# Designing a minibinder against FixJ

The target is the response regulator FixJ from Zetaproteobacteria.

Target sequence: MMFHVVDDSEMLREMLVDMIEIYDCNVMTFASASEYLEYVRSDAFKAPSAVLTDVHMPQMSGYEMMEQVLAIDPSIRFAILSGEPDIPARYQDKVCLFLGKPYTGDQIQNMIYIFKQCELNSASPATGEHRLCDRSMFNLPSSCSCPKDACN

Starting binder: PSPDLTPEQREILEELEEKARAIRARGPSPEDREEVIMLPMNYYFEHPQLSEEDVWELYKEFRM

A model of the two together, with the target as the first chain:
Amino acid sequence: MMFHVVDDSEMLREMLVDMIEIYDCNVMTFASASEYLEYVRSDAFKAPSAVLTDVHMPQMSGYEMMEQVLAIDPSIRFAILSGEPDIPARYQDKVCLFLGKPYTGDQIQNMIYIFKQCELNSASPATGEHRLCDRSMFNLPSSCSCPKDACN
Amino acid sequence: PSPDLTPEQREILEELEEKARAIRARGPSPEDREEVIMLPMNYYFEHPQLSEEDVWELYKEFRM
């Protein structure tokens, strides 16, 4: 599985890389939304299993970046990393997972596990994959279709 | 490390360093790798008086 990490904090970005690699997943990193969009629009782009993005980045938020990426490829799954308590209403149907700061290693592990399960369980067309997670928050509610042990 | 650390900041970073060094001494198991990665991140989130730069410099030292 391949993850794309977009975060302007070098420390948080590299810590996420190291965590993801423990779980035998591949990862590409991007320091800004514009850098990621340049890659997404290039001939070299390869769709990831999920994009992990910070919200507060210079010039363009992670939510604004997500909208532009989804306009290009609506099948891409997004996990939002935010210090805000909630997803703004206009983005709720687009976000597969929400990881509130401060987050823990267990929450990162559960996020990776959920995306692995979403890929295994869906075996679905591209349009079904982000719908599977679009109602999901990290520490998912009991109504979520993802396994409960992935949540806690 | 920053030369302008307060005594409180220095104590927290020394505690972090001591714990990181102890985990590394146990070896490079997957569980130990996760613990050594998350330890600095937890300190950064739990101690708002610490700068990202101070934690990052320490993290780079213990990165596996």

Every structure and outcome here is computed, and nothing is measured.

## Trial 1: Trp56→Lys

Problem: Trp56, in the binder's third helix, rests against target Glu10, Met11 and Glu14. How does lysine fare there?

Solution: It underperforms in silico, so the starting design remains the baseline. The binder can no longer be placed reliably, leaving its contacts unknown. A positive charge near two glutamates apparently cannot replace tryptophan's broad ring.

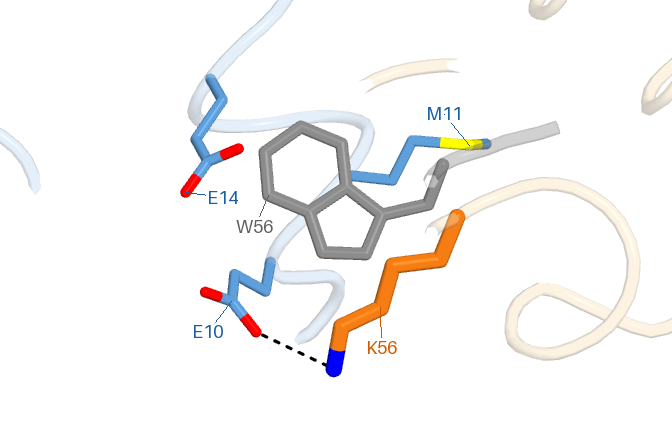
Trp56→Lys, with the old side chain gray, the new one orange, and target Glu10, Met11 and Glu14 blue. In every panel, a dashed line is a polar contact in that particular model; some don't hold up in repeat predictions, and the text doesn't count them.

## Trial 2: Met41→Leu

Problem: Met41, in the binder's second helix, touches target Met15 and Tyr103. What does leucine do?

Solution: The calculation favors it, and it joins the baseline. Leu41 keeps only the contact with target Met15. Being less flexible than methionine, it may settle into this hydrophobic patch at lower cost.

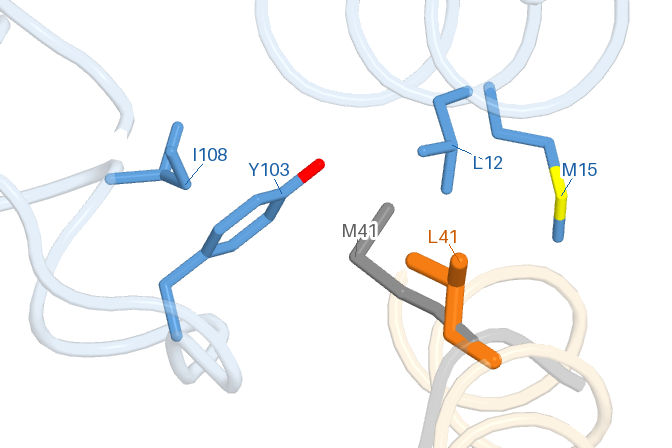
Met41→Leu beside target Leu12, Met15, Tyr103 and Ile108.

## Trial 3: Ile37→Thr + Ser51→Leu

Problem: Binder Ile37 (helix 2) lies against target Met15, Asp18 and Met19, while binder Ser51 (helix 3) has no lasting contact. How do threonine and leucine compare?

Solution: The pair is disfavored by the calculation and dropped. Thr37 loses target Asp18, and Leu51 finds no partner. Smaller, polar threonine may suit the methionines poorly, though neither change is tested alone.

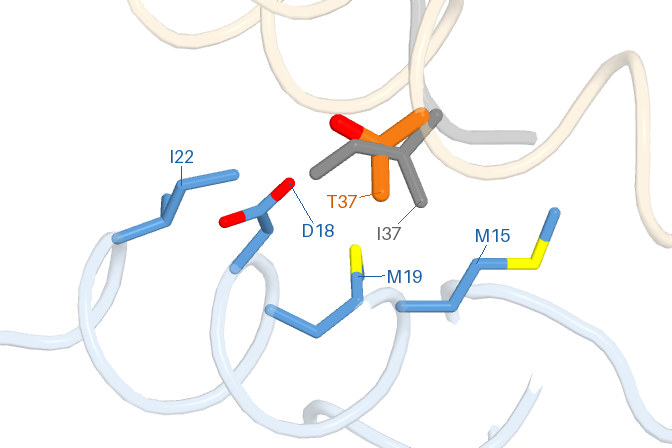
Ile37→Thr beside target Met15, Asp18, Met19 and Ile22.

## Trial 4: Glu52→Asp + Arg63→Lys

Problem: Binder Glu52 (helix 3) hydrogen-bonds to target Ser9 and touches Met11. Arg63, in the binder's tail, forms salt bridges with target Glu14 and Asp18. What follows when both shorten but keep their charges?

Solution: The design falls far below the baseline in silico. Asp52 only grazes its partners, and Lys63 bridges to target Asp18 alone. Lost reach at either position could be responsible.

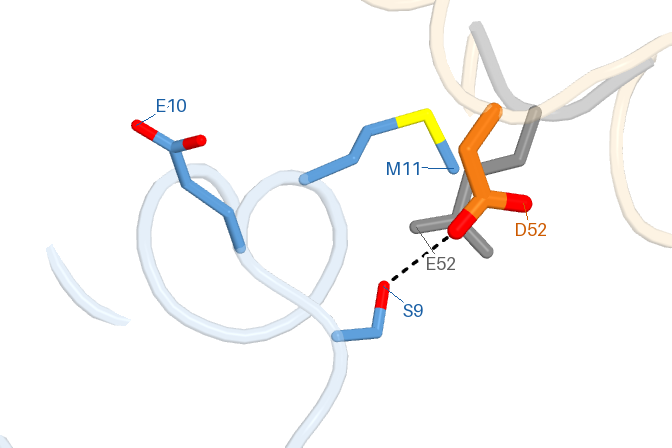
Glu52→Asp beside target Ser9, Glu10 and Met11.

## Trial 5: Glu52→Ala + Arg63→Lys

Problem: Binder Glu52 meets target Ser9 and Met11, and binder Arg63 pairs with target Glu14 and Asp18. What about alanine and lysine?

Solution: The calculation strongly disfavors them, and the baseline stands. The predicted placement is too uncertain to read contacts from. Alanine's side chain cannot hydrogen-bond, but its share of the loss is unknown.

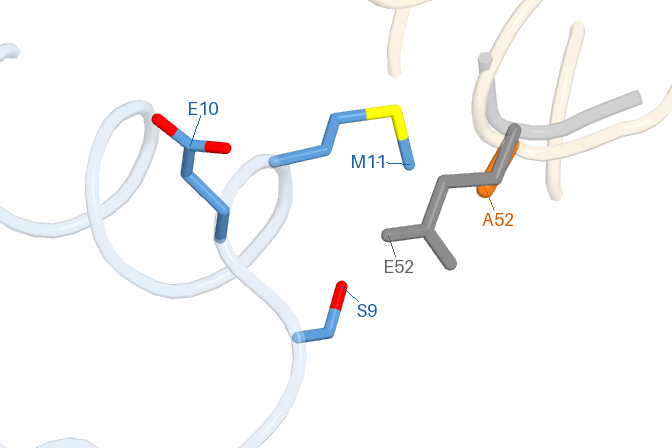
Glu52→Ala beside target Ser9, Glu10 and Met11.

## Trial 6: Ile37→Thr + Trp56→Phe

Problem: Binder Ile37 touches target Met15, Asp18 and Met19, and binder Trp56 covers target Glu10, Met11 and Glu14. How do two smaller residues perform?

Solution: They underperform in silico and are not kept. Phe56 retains tryptophan's partners, while Thr37 again loses target Asp18. Both threonine designs do worse, which casts suspicion on it, but the smaller ring may also contribute.

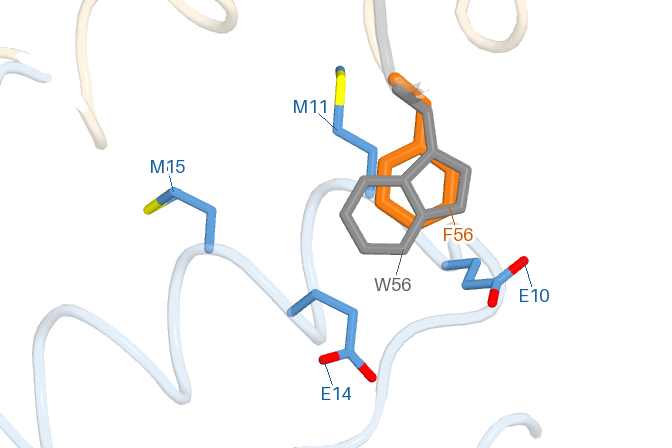
Trp56→Phe beside target Glu10, Met11, Glu14 and Met15.

## Trial 7: Arg63→Lys

Problem: Binder Arg63 bridges target Glu14 and Asp18. What does lysine do on its own?

Solution: It is heavily disfavored by the calculation and discarded. Lys63 holds only target Asp18, probably because one amine cannot span both acids as arginine's wide guanidinium group does. This change alone could explain trials 4 and 5, so they say little about binder Glu52.

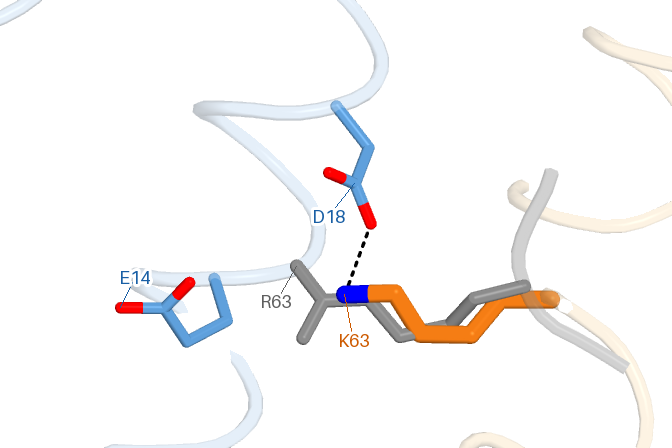
Arg63→Lys beside target Glu14 and Asp18.

## Trial 8: Pro40→Ala

Problem: Binder Pro40 sits within helix 2, against target Met15. What happens with alanine?

Solution: It outperforms the baseline by a wide margin in silico and is carried forward. Ala40 only brushes target Met15, but binder Leu41 now reaches target Pro102, binder Phe45 meets target Leu12, and binder Glu52 hydrogen-bonds to the target's Met11 backbone. Some other contacts lapse. Proline lacks the backbone NH that helices use, so replacing it plausibly lets this helix seat better.

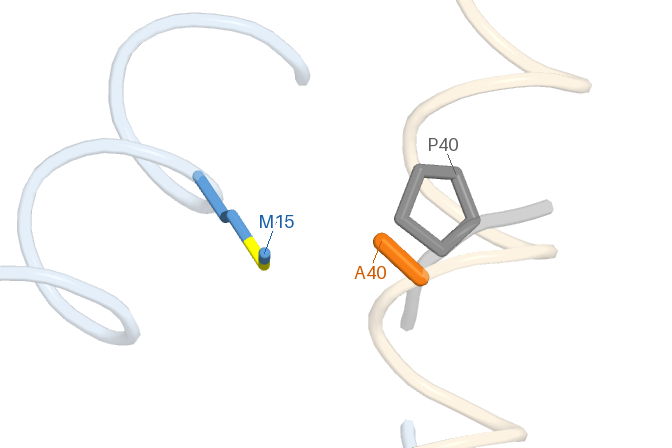
Pro40→Ala beside target Met15.

## Trial 9: Glu34→Arg

Problem: Binder Glu34 (helix 2) touches target Met19 and hydrogen-bonds to Tyr23. What does reversing its charge do?

Solution: The calculation disfavors it, so glutamate stays. Arg34 keeps target Met19 and trades Tyr23 for a salt bridge to Asp106 and a hydrogen bond to Gln109. Meanwhile, binder Leu41 loses target Pro102 and Tyr103, suggesting that the new polar links cost packing farther along the helix.

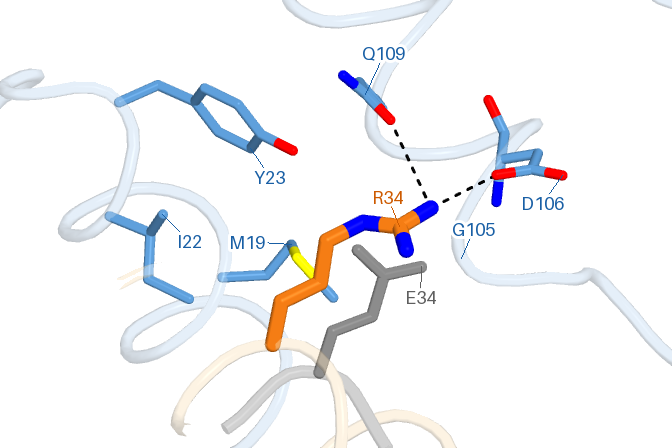
Glu34→Arg beside target Met19, Tyr23, Asp106 and Gln109.

## Trial 10: Leu41→Phe

Problem: Binder Leu41 nestles among target Met15, Pro102 and Tyr103. How does an aromatic ring fare?

Solution: Phenylalanine underperforms in silico, and leucine remains. Phe41 keeps those partners and adds target Leu12, so the contacts do not explain the result. The ring may be too bulky.

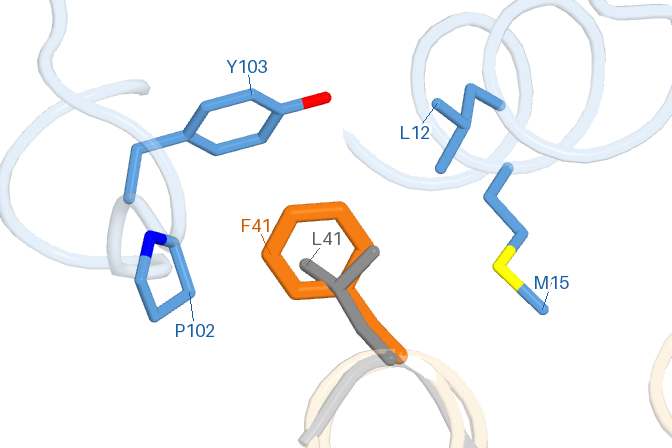
Leu41→Phe beside target Leu12, Met15, Pro102 and Tyr103.

## Trial 11: Asp32→Asn + Glu61→Arg

Problem: Binder Asp32 (helix 2) and Glu61 (helix 3) make no persistent target contact. What comes of replacing both acids?

Solution: The pair is favored by the calculation and enters the baseline. Neither new residue engages the target, so contacts offer no explanation. A less negative binder may suit the acidic target surface, but neither change can be credited separately.

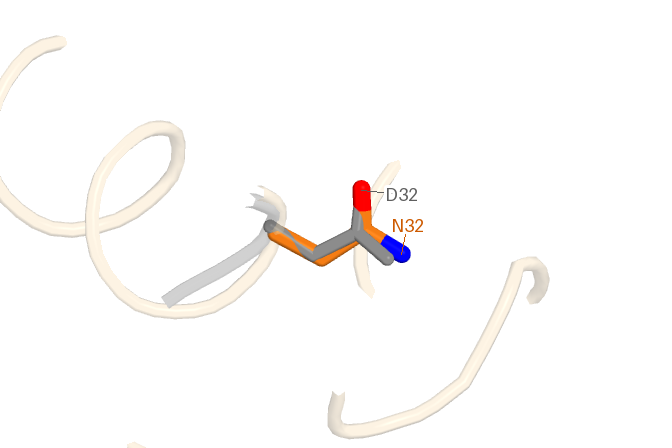
Asp32→Asn, with no target residue near enough to draw.

## Trial 12: Phe45→Leu

Problem: Binder Phe45 (helix 2) contacts target Leu12, Lys101 and Pro102. How does leucine compare?

Solution: It underperforms the baseline in silico and is set aside. Leu45 touches only target Pro102, so it is probably too small to span this patch.

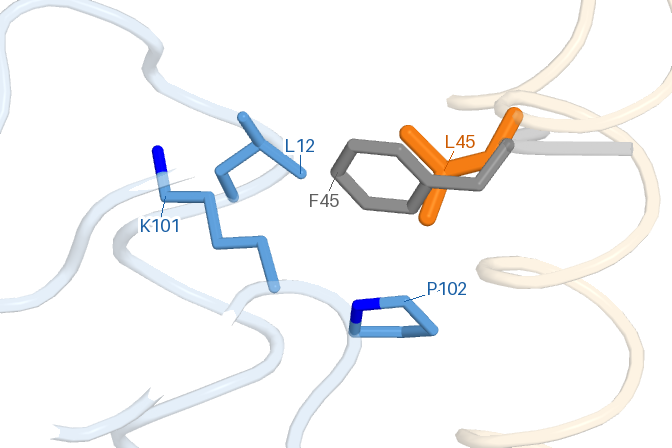
Phe45→Leu beside target Leu12, Lys101 and Pro102.

## Trial 13: Glu52→Asp + Val55→Glu

Problem: In binder helix 3, Glu52 hydrogen-bonds to target Ser9, and both it and Val55 touch target Met11. What do aspartate and glutamate do?

Solution: The calculation disfavors them sharply, leaving the baseline unchanged. Asp52 touches target Ser9 without the hydrogen bond, and Glu55 puts a charge against hydrophobic target Met11. Either could be costly.

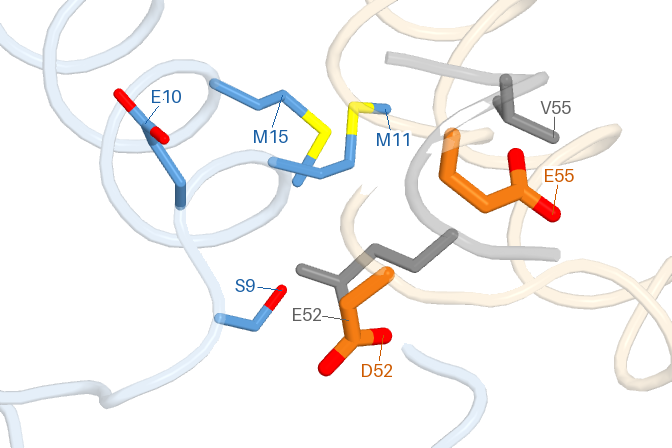
Glu52→Asp + Val55→Glu beside target Ser9, Glu10, Met11 and Met15.

## Trial 14: Met38→Leu

Problem: Binder Met38 (helix 2) leans on target Met19 and Thr104. What is leucine's effect?

Solution: The computed result is about level, and the baseline keeps methionine. Leu38 has the same partners, suggesting that either hydrophobic side chain serves.

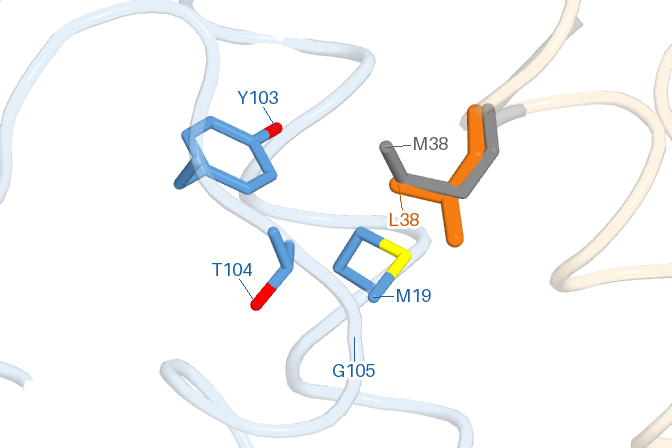
Met38→Leu beside target Met19, Tyr103, Thr104 and Gly105.

## Trial 15: Asp4→Asn

Problem: Asp4, in the binder's opening loop, has no regular target partner. Does neutralizing it matter?

Solution: The calculation is essentially indifferent, so aspartate stays. Asn4 has no partner either, and removing a negative charge evidently does not help everywhere.

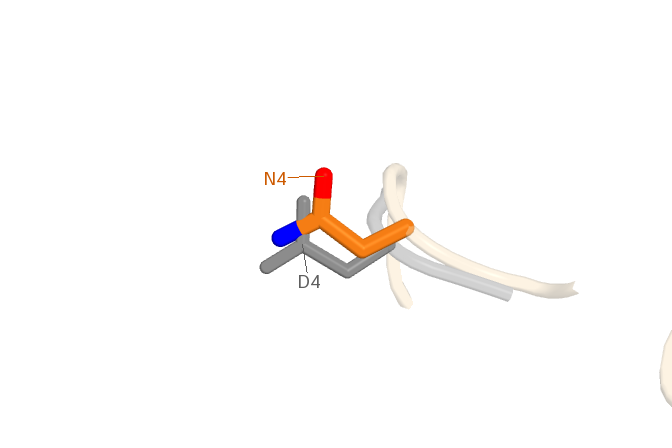
Asp4→Asn, with no target residue near enough to draw.

## Trial 16: Trp56→Leu

Problem: Binder Trp56 now hydrogen-bonds to target Glu10 while covering Glu10, Met11 and Glu14. How does leucine perform?

Solution: It underperforms in silico and is dropped. Leu56 keeps those neighbors without the hydrogen bond, and binder Leu41 and Phe45 lose some packing. As the lysine result also suggests, the site seems to prefer the large indole ring.

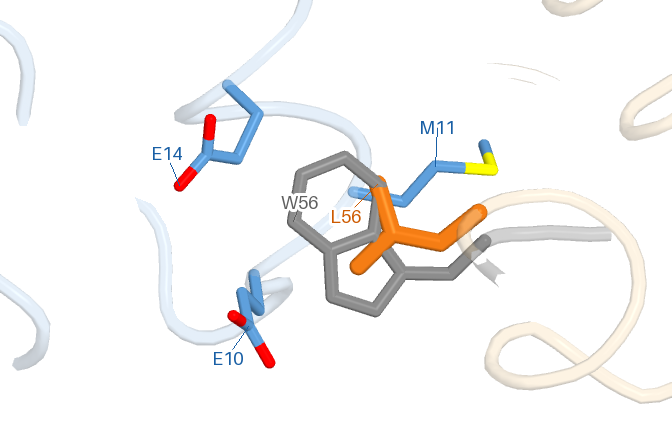
Trp56→Leu beside target Glu10, Met11 and Glu14.

## Trial 17: Phe45→Ala + Arg63→Gly

Problem: Binder Phe45 touches target Leu12, Lys101 and Pro102, and binder Arg63 bridges target Glu14 and Asp18. What follows when both shrink?

Solution: The design is strongly disfavored by the calculation, and the baseline holds. Ala45 touches target Pro102 and Thr104, while Gly63 has no stable contact. Losing the ring and the salt bridges probably both matter, given trials 7 and 12.

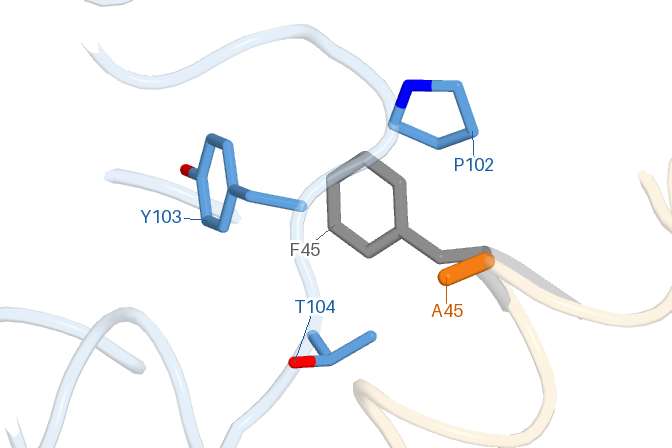
Phe45→Ala beside target Pro102, Tyr103 and Thr104, with the old binder overlaid on the new pose.

## The final design

The best design comes from trial 11 and carries Asp32→Asn + Pro40→Ala + Met41→Leu + Glu61→Arg. It far outperforms the start in silico, with a confidently predicted interface.

Final binder: PSPDLTPEQREILEELEEKARAIRARGPSPENREEVIMLALNYYFEHPQLSEEDVWELYKRFRM

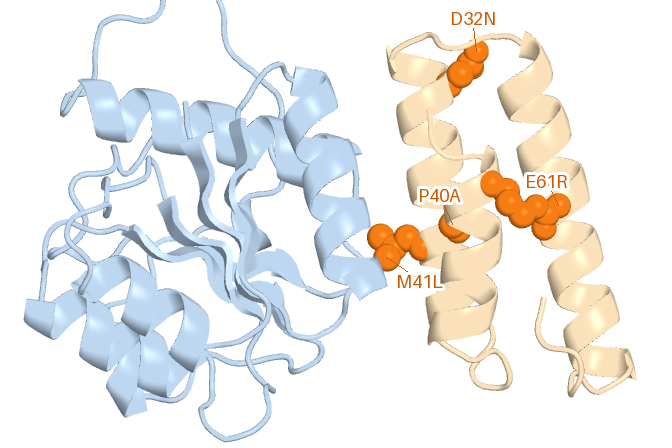
The final complex, with the target pale blue, the binder pale orange and the changed side chains as orange spheres.

## What this target wants

The predictions favor two binder helices covering the target's hydrophobic Met11, Leu12, Met15 and Met19 and the loop around Pro102. Binder helix 2 does best with alanine rather than proline at 40, leucine at 41, phenylalanine at 45 and glutamate at 34. Position 38 accepts methionine or leucine.

Facing the target's acidic Glu10, Glu14 and Asp18, the predictions favor binder Trp56 and especially Arg63. Support for binder Ile37, Glu52 and Val55, and for Asn32 and Arg61 outside the interface, comes only from paired changes.

The calculations argue against lysine at binder position 56 or 63, smaller side chains at 45 or 56, phenylalanine at 41 and arginine at 34. Neither keeping a charge nor adding a contact guarantees better predicted binding.